Side-chain swaps in a nanobody designed against a hemerythrin-like protein

The target was a hemerythrin-like domain-containing protein from Nocardioides.

Target sequence: MTGPLPTWDESARPTTTTYDDADPGAVARGDHLRQIHDMYRQGLDQVAAALDTAVAARDDEAASATALGEARSGIHALGAPVRTAGSWCGQLCRAVEQHHRIEDAVLYPALRAADDGLAAVLDRLGEEHDVVHALLGRLDDALVVVAREPGDPAHLDALVKVYGHFRTLLESHFRYEESQIGTALGVHHVMV

Starting nanobody, numbered sequentially along the chain: QVQLQESGGGLVQAGGSLRLSCAASRSIDDFVTINWYRQPPGMQRELVATINGFGFRLYADSVKGRFTISRDRARNTVYLQMNSLKPEDTGVYYCNAVEINLDKKRLNQYWGQGTQVTVSS

Predicted complex (target, then binder):
Amino acid sequence: MTGPLPTWDESARPTTTTYDDADPGAVARGDHLRQIHDMYRQGLDQVAAALDTAVAARDDEAASATALGEARSGIHALGAPVRTAGSWCGQLCRAVEQHHRIEDAVLYPALRAADDGLAAVLDRLGEEHDVVHALLGRLDDALVVVAREPGDPAHLDALVKVYGHFRTLLESHFRYEESQIGTALGVHHVMV
Amino acid sequence: QVQLQESGGGLVQAGGSLRLSCAASRSIDDFVTINWYRQPPGMQRELVATINGFGFRLYADSVKGRFTISRDRARNTVYLQMNSLKPEDTGVYYCNAVEINLDKKRLNQYWGQGTQVTVSS
């Protein structure tokens, strides 16, 4: 039995209003964080679209094979969309992990040194990185299972479920980070 | 030490195209991001496009749909294809590469010398 997917309680997030009235220049400099996250949002959308295509191809071929009593050519074609989705998902996962390692090792310590009042927010952001890291492990496990047994349609469904949860949490994490530290990065000229 | 060499700038009529190149003296896989910035006359430098080590791309709103960033790992080169050029695209275009040193907890930035792009009406 696989345990429940890692998650967090968003109602427990600390917040700050310290930077609500920062000057427009600082706000503009801090917008760079959102720009970086938009790169990952594009990757998330690409993987989602590739998974949708893989599911549609599987469902379409299963229906056609059942009607005609054939399974072989449709399953082979399904393999290509699944491989494409898996390749994009793997690239995205490595990119997200690197992004969070840079934040944990460089960005957050610099910002904390500039404003210790952000300590609670930065600690929570780091905790959310741990949950995302655990989800990346669950995604990798699901990808391995799909690769080993590409003919079992349940494995693709499991991958889609894990990916959907990961995408939801990562997007929520990006919004929280942008809202709480984006402007602070601009105020303190912290490099992104 | 990293050297970035831009090329491909020049004078072009509005509606035209240019392709900028940024050749790196080291493997471009060493960098977290490689970026194109531009500095319009009398203005601050602004981000135009980004590509990260995994191939994900970002564009400024003003250039979306017209500009494309790409890379050739074998040649350690990043490109900016600029189509449907407008006079407001005029400026000096800079290549920028960002490297992380996790052991020293530092980001290092490297800049090219810039290449002039002039779009006449």

All structures and outcomes were computed predictions, and none came from an assay.

1. In silico, Ile100→Phe in the binder's CDR3 greatly raised affinity. Isoleucine had rested against target Ile102 and Val106; phenylalanine kept both and reached Arg101 and Ala105. The larger ring probably covered this mostly nonpolar helical patch more fully. The variant became the running best.

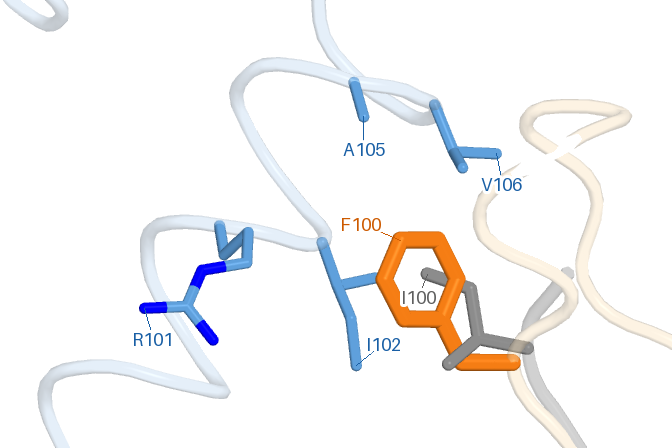
Ile100→Phe beside target Arg101, Ile102, Ala105 and Val106, with the old side chain gray, the new one orange and target residues blue. Dashes in these pictures mark polar contacts in a single prediction; the text goes by what most predictions agree on, which may be fewer bonds.

2. The CDR1 variant Val32→Phe was compared with the running best, and its predicted binding was far worse. Valine had touched target Ile102, whereas with phenylalanine the binder could not be placed reliably. Crowding was a possible but unconfirmed cause. Valine stayed.

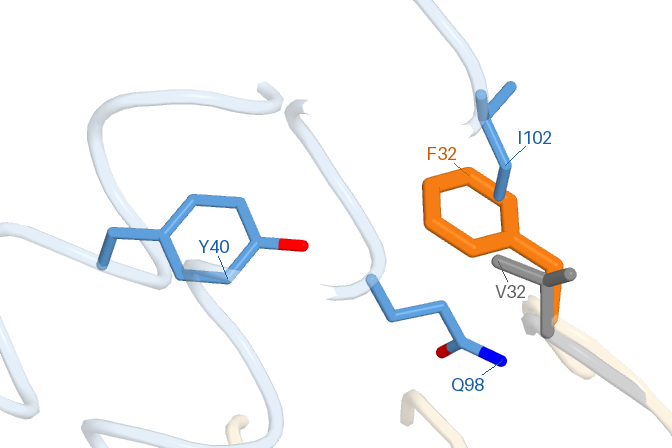
Val32→Phe with target Tyr40, Gln98 and Ile102.

3. Together, Leu102→Glu and Arg106→Thr in CDR3 likely favored complex formation. Leucine had made no lasting contact, while glutamate formed a salt bridge with target Arg101. Binder position 106 only grazed target Val106 before and after. The charge pairing may have helped, but neither swap was tested alone. Both were carried forward.

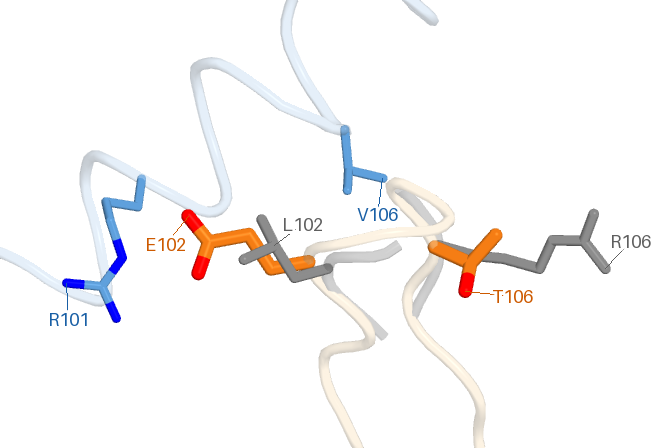
Leu102→Glu and Arg106→Thr with target Arg101 and Val106.

4. Thr33→Asn in CDR1 left predicted binding about as it was. Neither small polar side chain made a persistent contact with the target, so there was apparently little to gain or lose. The swap was not kept.

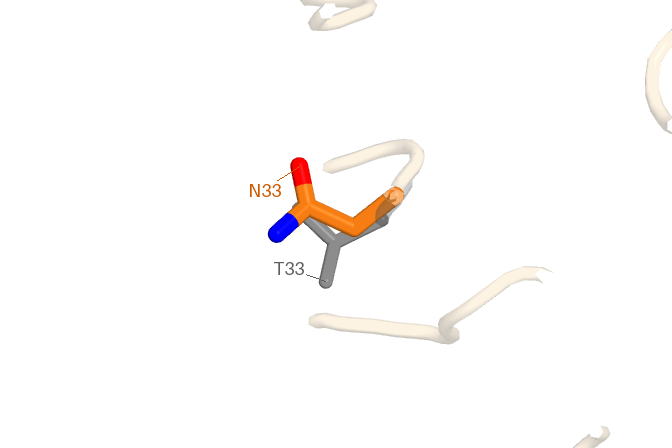
Thr33→Asn, with no target residue near enough to draw.

5. For modelled binding, Phe56→Tyr in CDR2 with Gln109→Ile in CDR3 was roughly neutral. Tyrosine retained phenylalanine's contacts with target Met39, Gly43, Gln91, Leu92 and Ala95, suggesting room for a hydroxyl. Isoleucine lost glutamine's contact with target Met191. Opposing effects could not be excluded, and neither swap was retained.

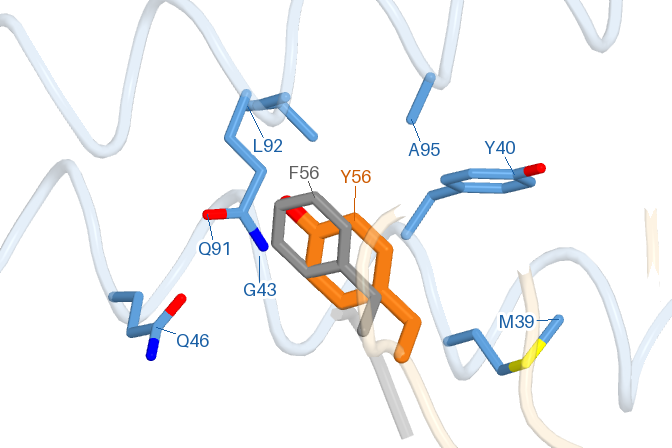
Phe56→Tyr with target Met39, Gly43, Gln91, Leu92 and Ala95.

6. In silico, Leu58→Thr in CDR2 scarcely altered affinity. Both residues lay against target Gln35 and Met39, and binder Leu47 gained a contact with target His32. A smaller, more polar side chain evidently sufficed here, but leucine remained.

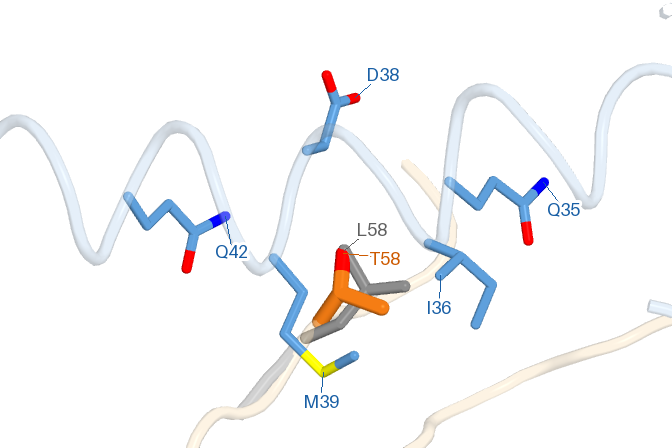
Leu58→Thr with target Gln35, Met39 and their neighbors.

7. The CDR2 variant combining Phe54→Thr and Phe56→Trp was predicted to bind worse than the running best. Phe54 had covered target Arg94, Ala95 and Gln98, whereas threonine only brushed Gln91 and Ala95. Tryptophan kept most of Phe56's partners, exchanging target Gln91 for Tyr40. Lost packing at position 54 was a plausible cause, although the effects were not separated. Both swaps were dropped.

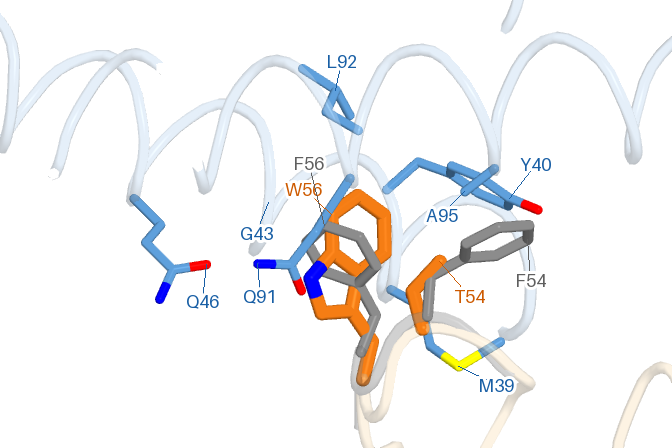
Phe54→Thr and Phe56→Trp with target Met39, Tyr40, Gln91, Leu92 and Ala95.

8. Arg57→Tyr in CDR2 likely left complex formation unaffected. Both side chains merely skimmed target Met39 and Gln42, so neither a positive charge nor a ring appeared to matter at this peripheral site. Arginine was retained.

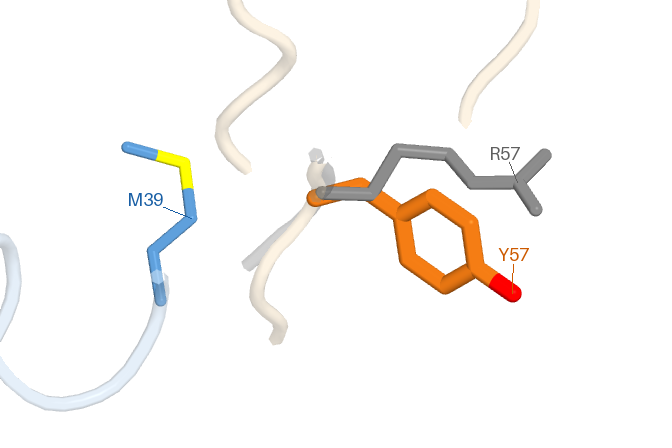
Arg57→Tyr with target Met39.

9. Asn52→Trp in CDR2 strengthened predicted binding. Asparagine had touched target Met39; tryptophan instead lay against Tyr40 and Ala95 and hydrogen-bonded to Gln98. The indole, broad and nonpolar but carrying an NH donor, seemed suited to this mixed surface between helices. In the binder's framework, Tyr37 gained a hydrogen bond to target His32 and Gln44 reached target Ala28, while binder Phe54 and Phe56 lost some contacts. The benefit may therefore have been spread across the interface. This variant became the running best.

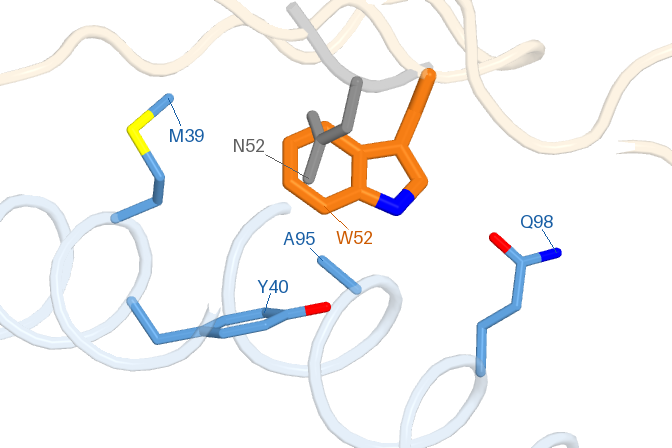
Asn52→Trp with target Met39, Tyr40, Ala95 and Gln98.

10. As far as predicted binding went, Gln109→His in CDR3 was beneficial. Glutamine in the running best had hydrogen-bonded to the backbone of target Val192. Histidine preserved that bond and also leaned on target Met191, as did binder Trp111. A polar ring probably served both roles at the target's C-terminal tail. The swap was carried forward.

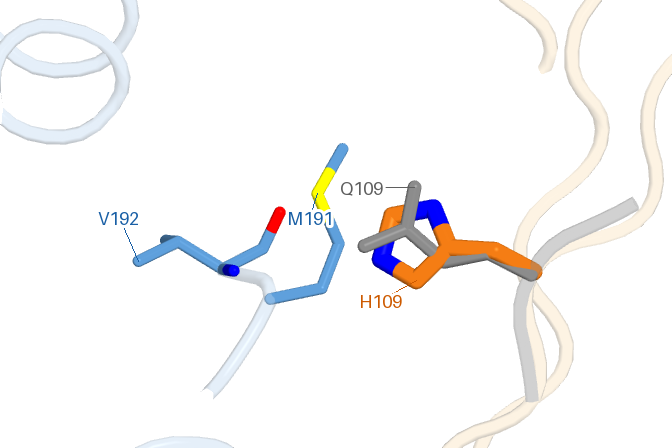
Gln109→His with target Met191 and Val192.

11. In silico, Leu107→Val in CDR3 made little difference to affinity. Valine reached the same target residues, Ile102 and Val106, suggesting that either aliphatic side chain could serve this hydrophobic patch. Leucine stayed.

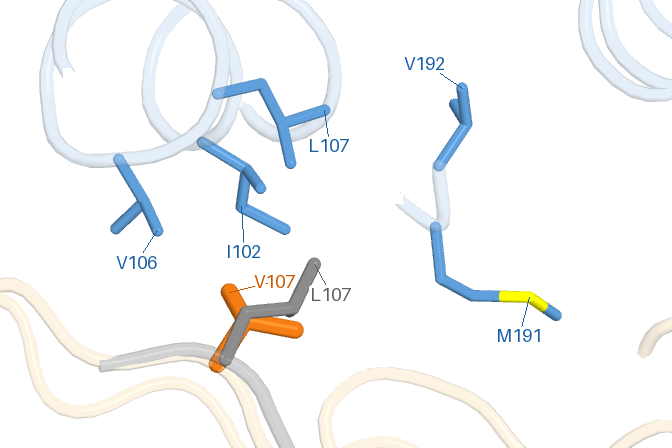
Leu107→Val with target Ile102, Val106 and nearby residues.

12. The CDR2 variant Phe56→Leu was judged about equivalent to the running best in modelled binding. Phenylalanine had contacted target Trp88, Gln91, Leu92 and Ala95. Leucine kept the first two and added a backbone hydrogen bond to Gln91, which may have offset the lost packing. A ring thus seemed dispensable, though the swap was not adopted.

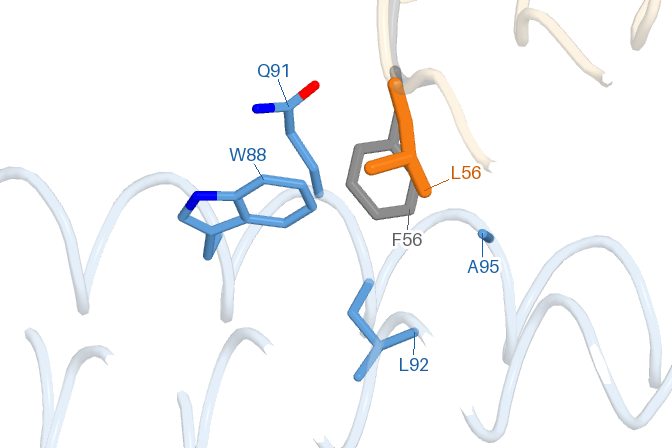
Phe56→Leu with target Trp88, Gln91, Leu92 and Ala95.

13. Phe54→Tyr with Gly55→Ser, both in CDR2, was predicted to disfavor complex formation strongly. Phe54 had lain across target Gln91, Arg94 and Ala95, but tyrosine hardly reached Gln91. Glycine had grazed target Gln91, whereas serine met Trp88. Binder Leu47 also lost target Ile36 and Met39. Either swap could have disturbed the loop's fit, and both were discarded.

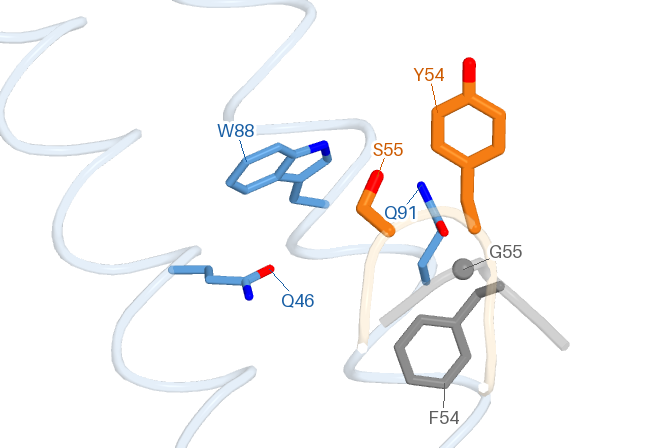
Phe54→Tyr and Gly55→Ser with target Gln46, Trp88 and Gln91, the old binder overlaid on the new pose.

14. Gly55→Val with Arg57→Asn in CDR2 greatly weakened predicted binding. Valine made fuller contact with target Gln91 than glycine had, but neighboring binder Phe54 lost target Arg94 and Ala95. Position 57 stayed marginal, moving from target Trp88 to Gln42. Its tolerance in trial 8 made valine the likelier cause, without proving it. Neither swap was kept.

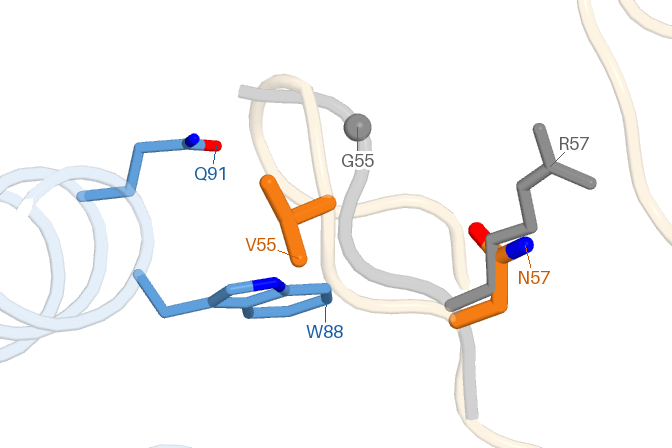
Gly55→Val and Arg57→Asn with target Trp88 and Gln91, the old binder overlaid on the new pose.

15. For computed binding, Glu102→Leu with Thr106→Arg in CDR3 was about neutral. The salt bridge to target Arg101 disappeared, leucine only brushed target Ala105, and binder position 106 still grazed target Val106. This reversed trial 3 without an evident cost, so the pair's earlier benefit was either uncertain or dependent on the rest of the binder. Glutamate and threonine remained.

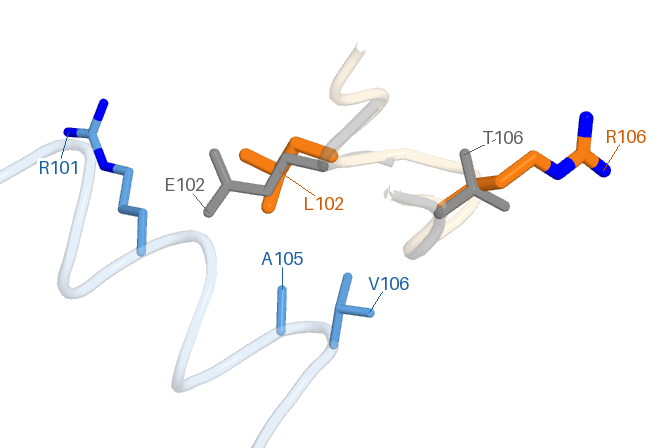
Glu102→Leu and Thr106→Arg with target Arg101, Ala105 and Val106.

16. In silico, Gly55→Gln in CDR2 sharply lowered affinity. Glycine had lightly touched target Gln91, while glutamine found no stable partner. The binder shifted, and its Tyr37 and Gln44 lost target His32 and Ala28, respectively. Together with the serine and valine variants, this single swap suggested that the loop needed glycine's small size or backbone freedom. Glycine stayed.

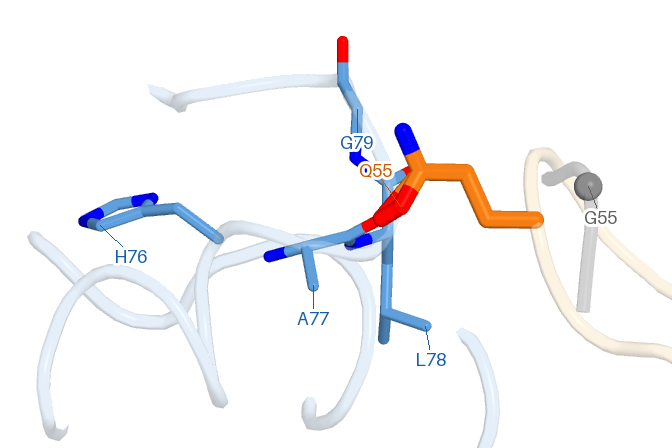
Gly55→Gln with target His76, Ala77, Leu78 and Gly79, the old binder overlaid on the new pose.

17. The CDR2 variant Phe54→Glu was predicted to bind far worse than the running best. Glutamate touched target Arg94 and formed a salt bridge with it, but gave up phenylalanine's contacts with Gln91 and Ala95. Binder Phe56 also lost target Ala95. An ion pair apparently could not replace the ring's broad nonpolar contact, and the swap was rejected.

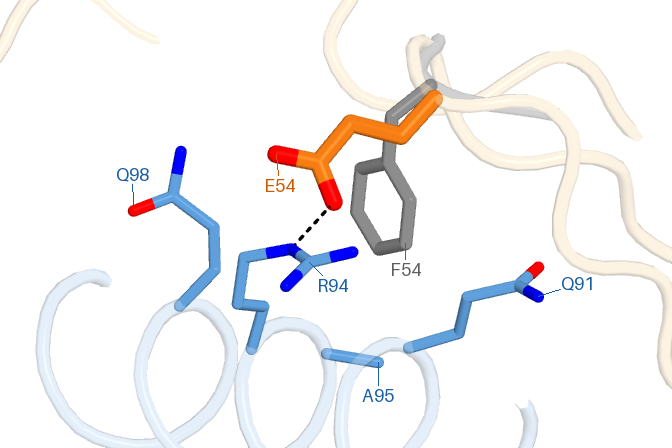
Phe54→Glu with target Gln91, Arg94, Ala95 and Gln98.

The best design overall was that of trial 10, carrying Asn52→Trp, Ile100→Phe, Leu102→Glu, Arg106→Thr and Gln109→His. It was predicted to bind far better than the starting nanobody, with a confidently modelled interface.

Final sequence: QVQLQESGGGLVQAGGSLRLSCAASRSIDDFVTINWYRQPPGMQRELVATIWGFGFRLYADSVKGRFTISRDRARNTVYLQMNSLKPEDTGVYYCNAVEFNEDKKTLNHYWGQGTQVTVSS

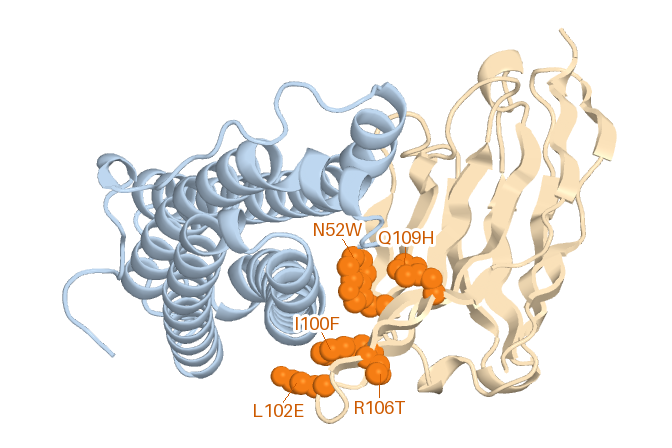
The final complex, with the target pale blue, the binder pale orange and side chains that differ from the start shown as orange spheres.

Overall, the predictions favored aromatic side chains at three binder positions: Phe100 on the target helix from Arg101 to Val106, Trp52 against target Tyr40 and Ala95, and Phe54 across target Gln91, Arg94 and Ala95. They also favored histidine at binder position 109, able both to pack against target Met191 and to hydrogen-bond to the Val192 backbone. Framework residues Tyr37 and Leu47, which were never varied, extended the interface along the target helix from His32 to Met39.

Binder positions 56 and 107 accepted smaller hydrophobic residues, and positions 33, 57 and 58 tolerated the single swaps tried. The salt bridge from binder Glu102 to target Arg101 appeared optional in the final design. The predictions argued against a bulky ring in place of binder Val32, against replacing Gly55, and against trading the packing of Phe54 for a charge pair.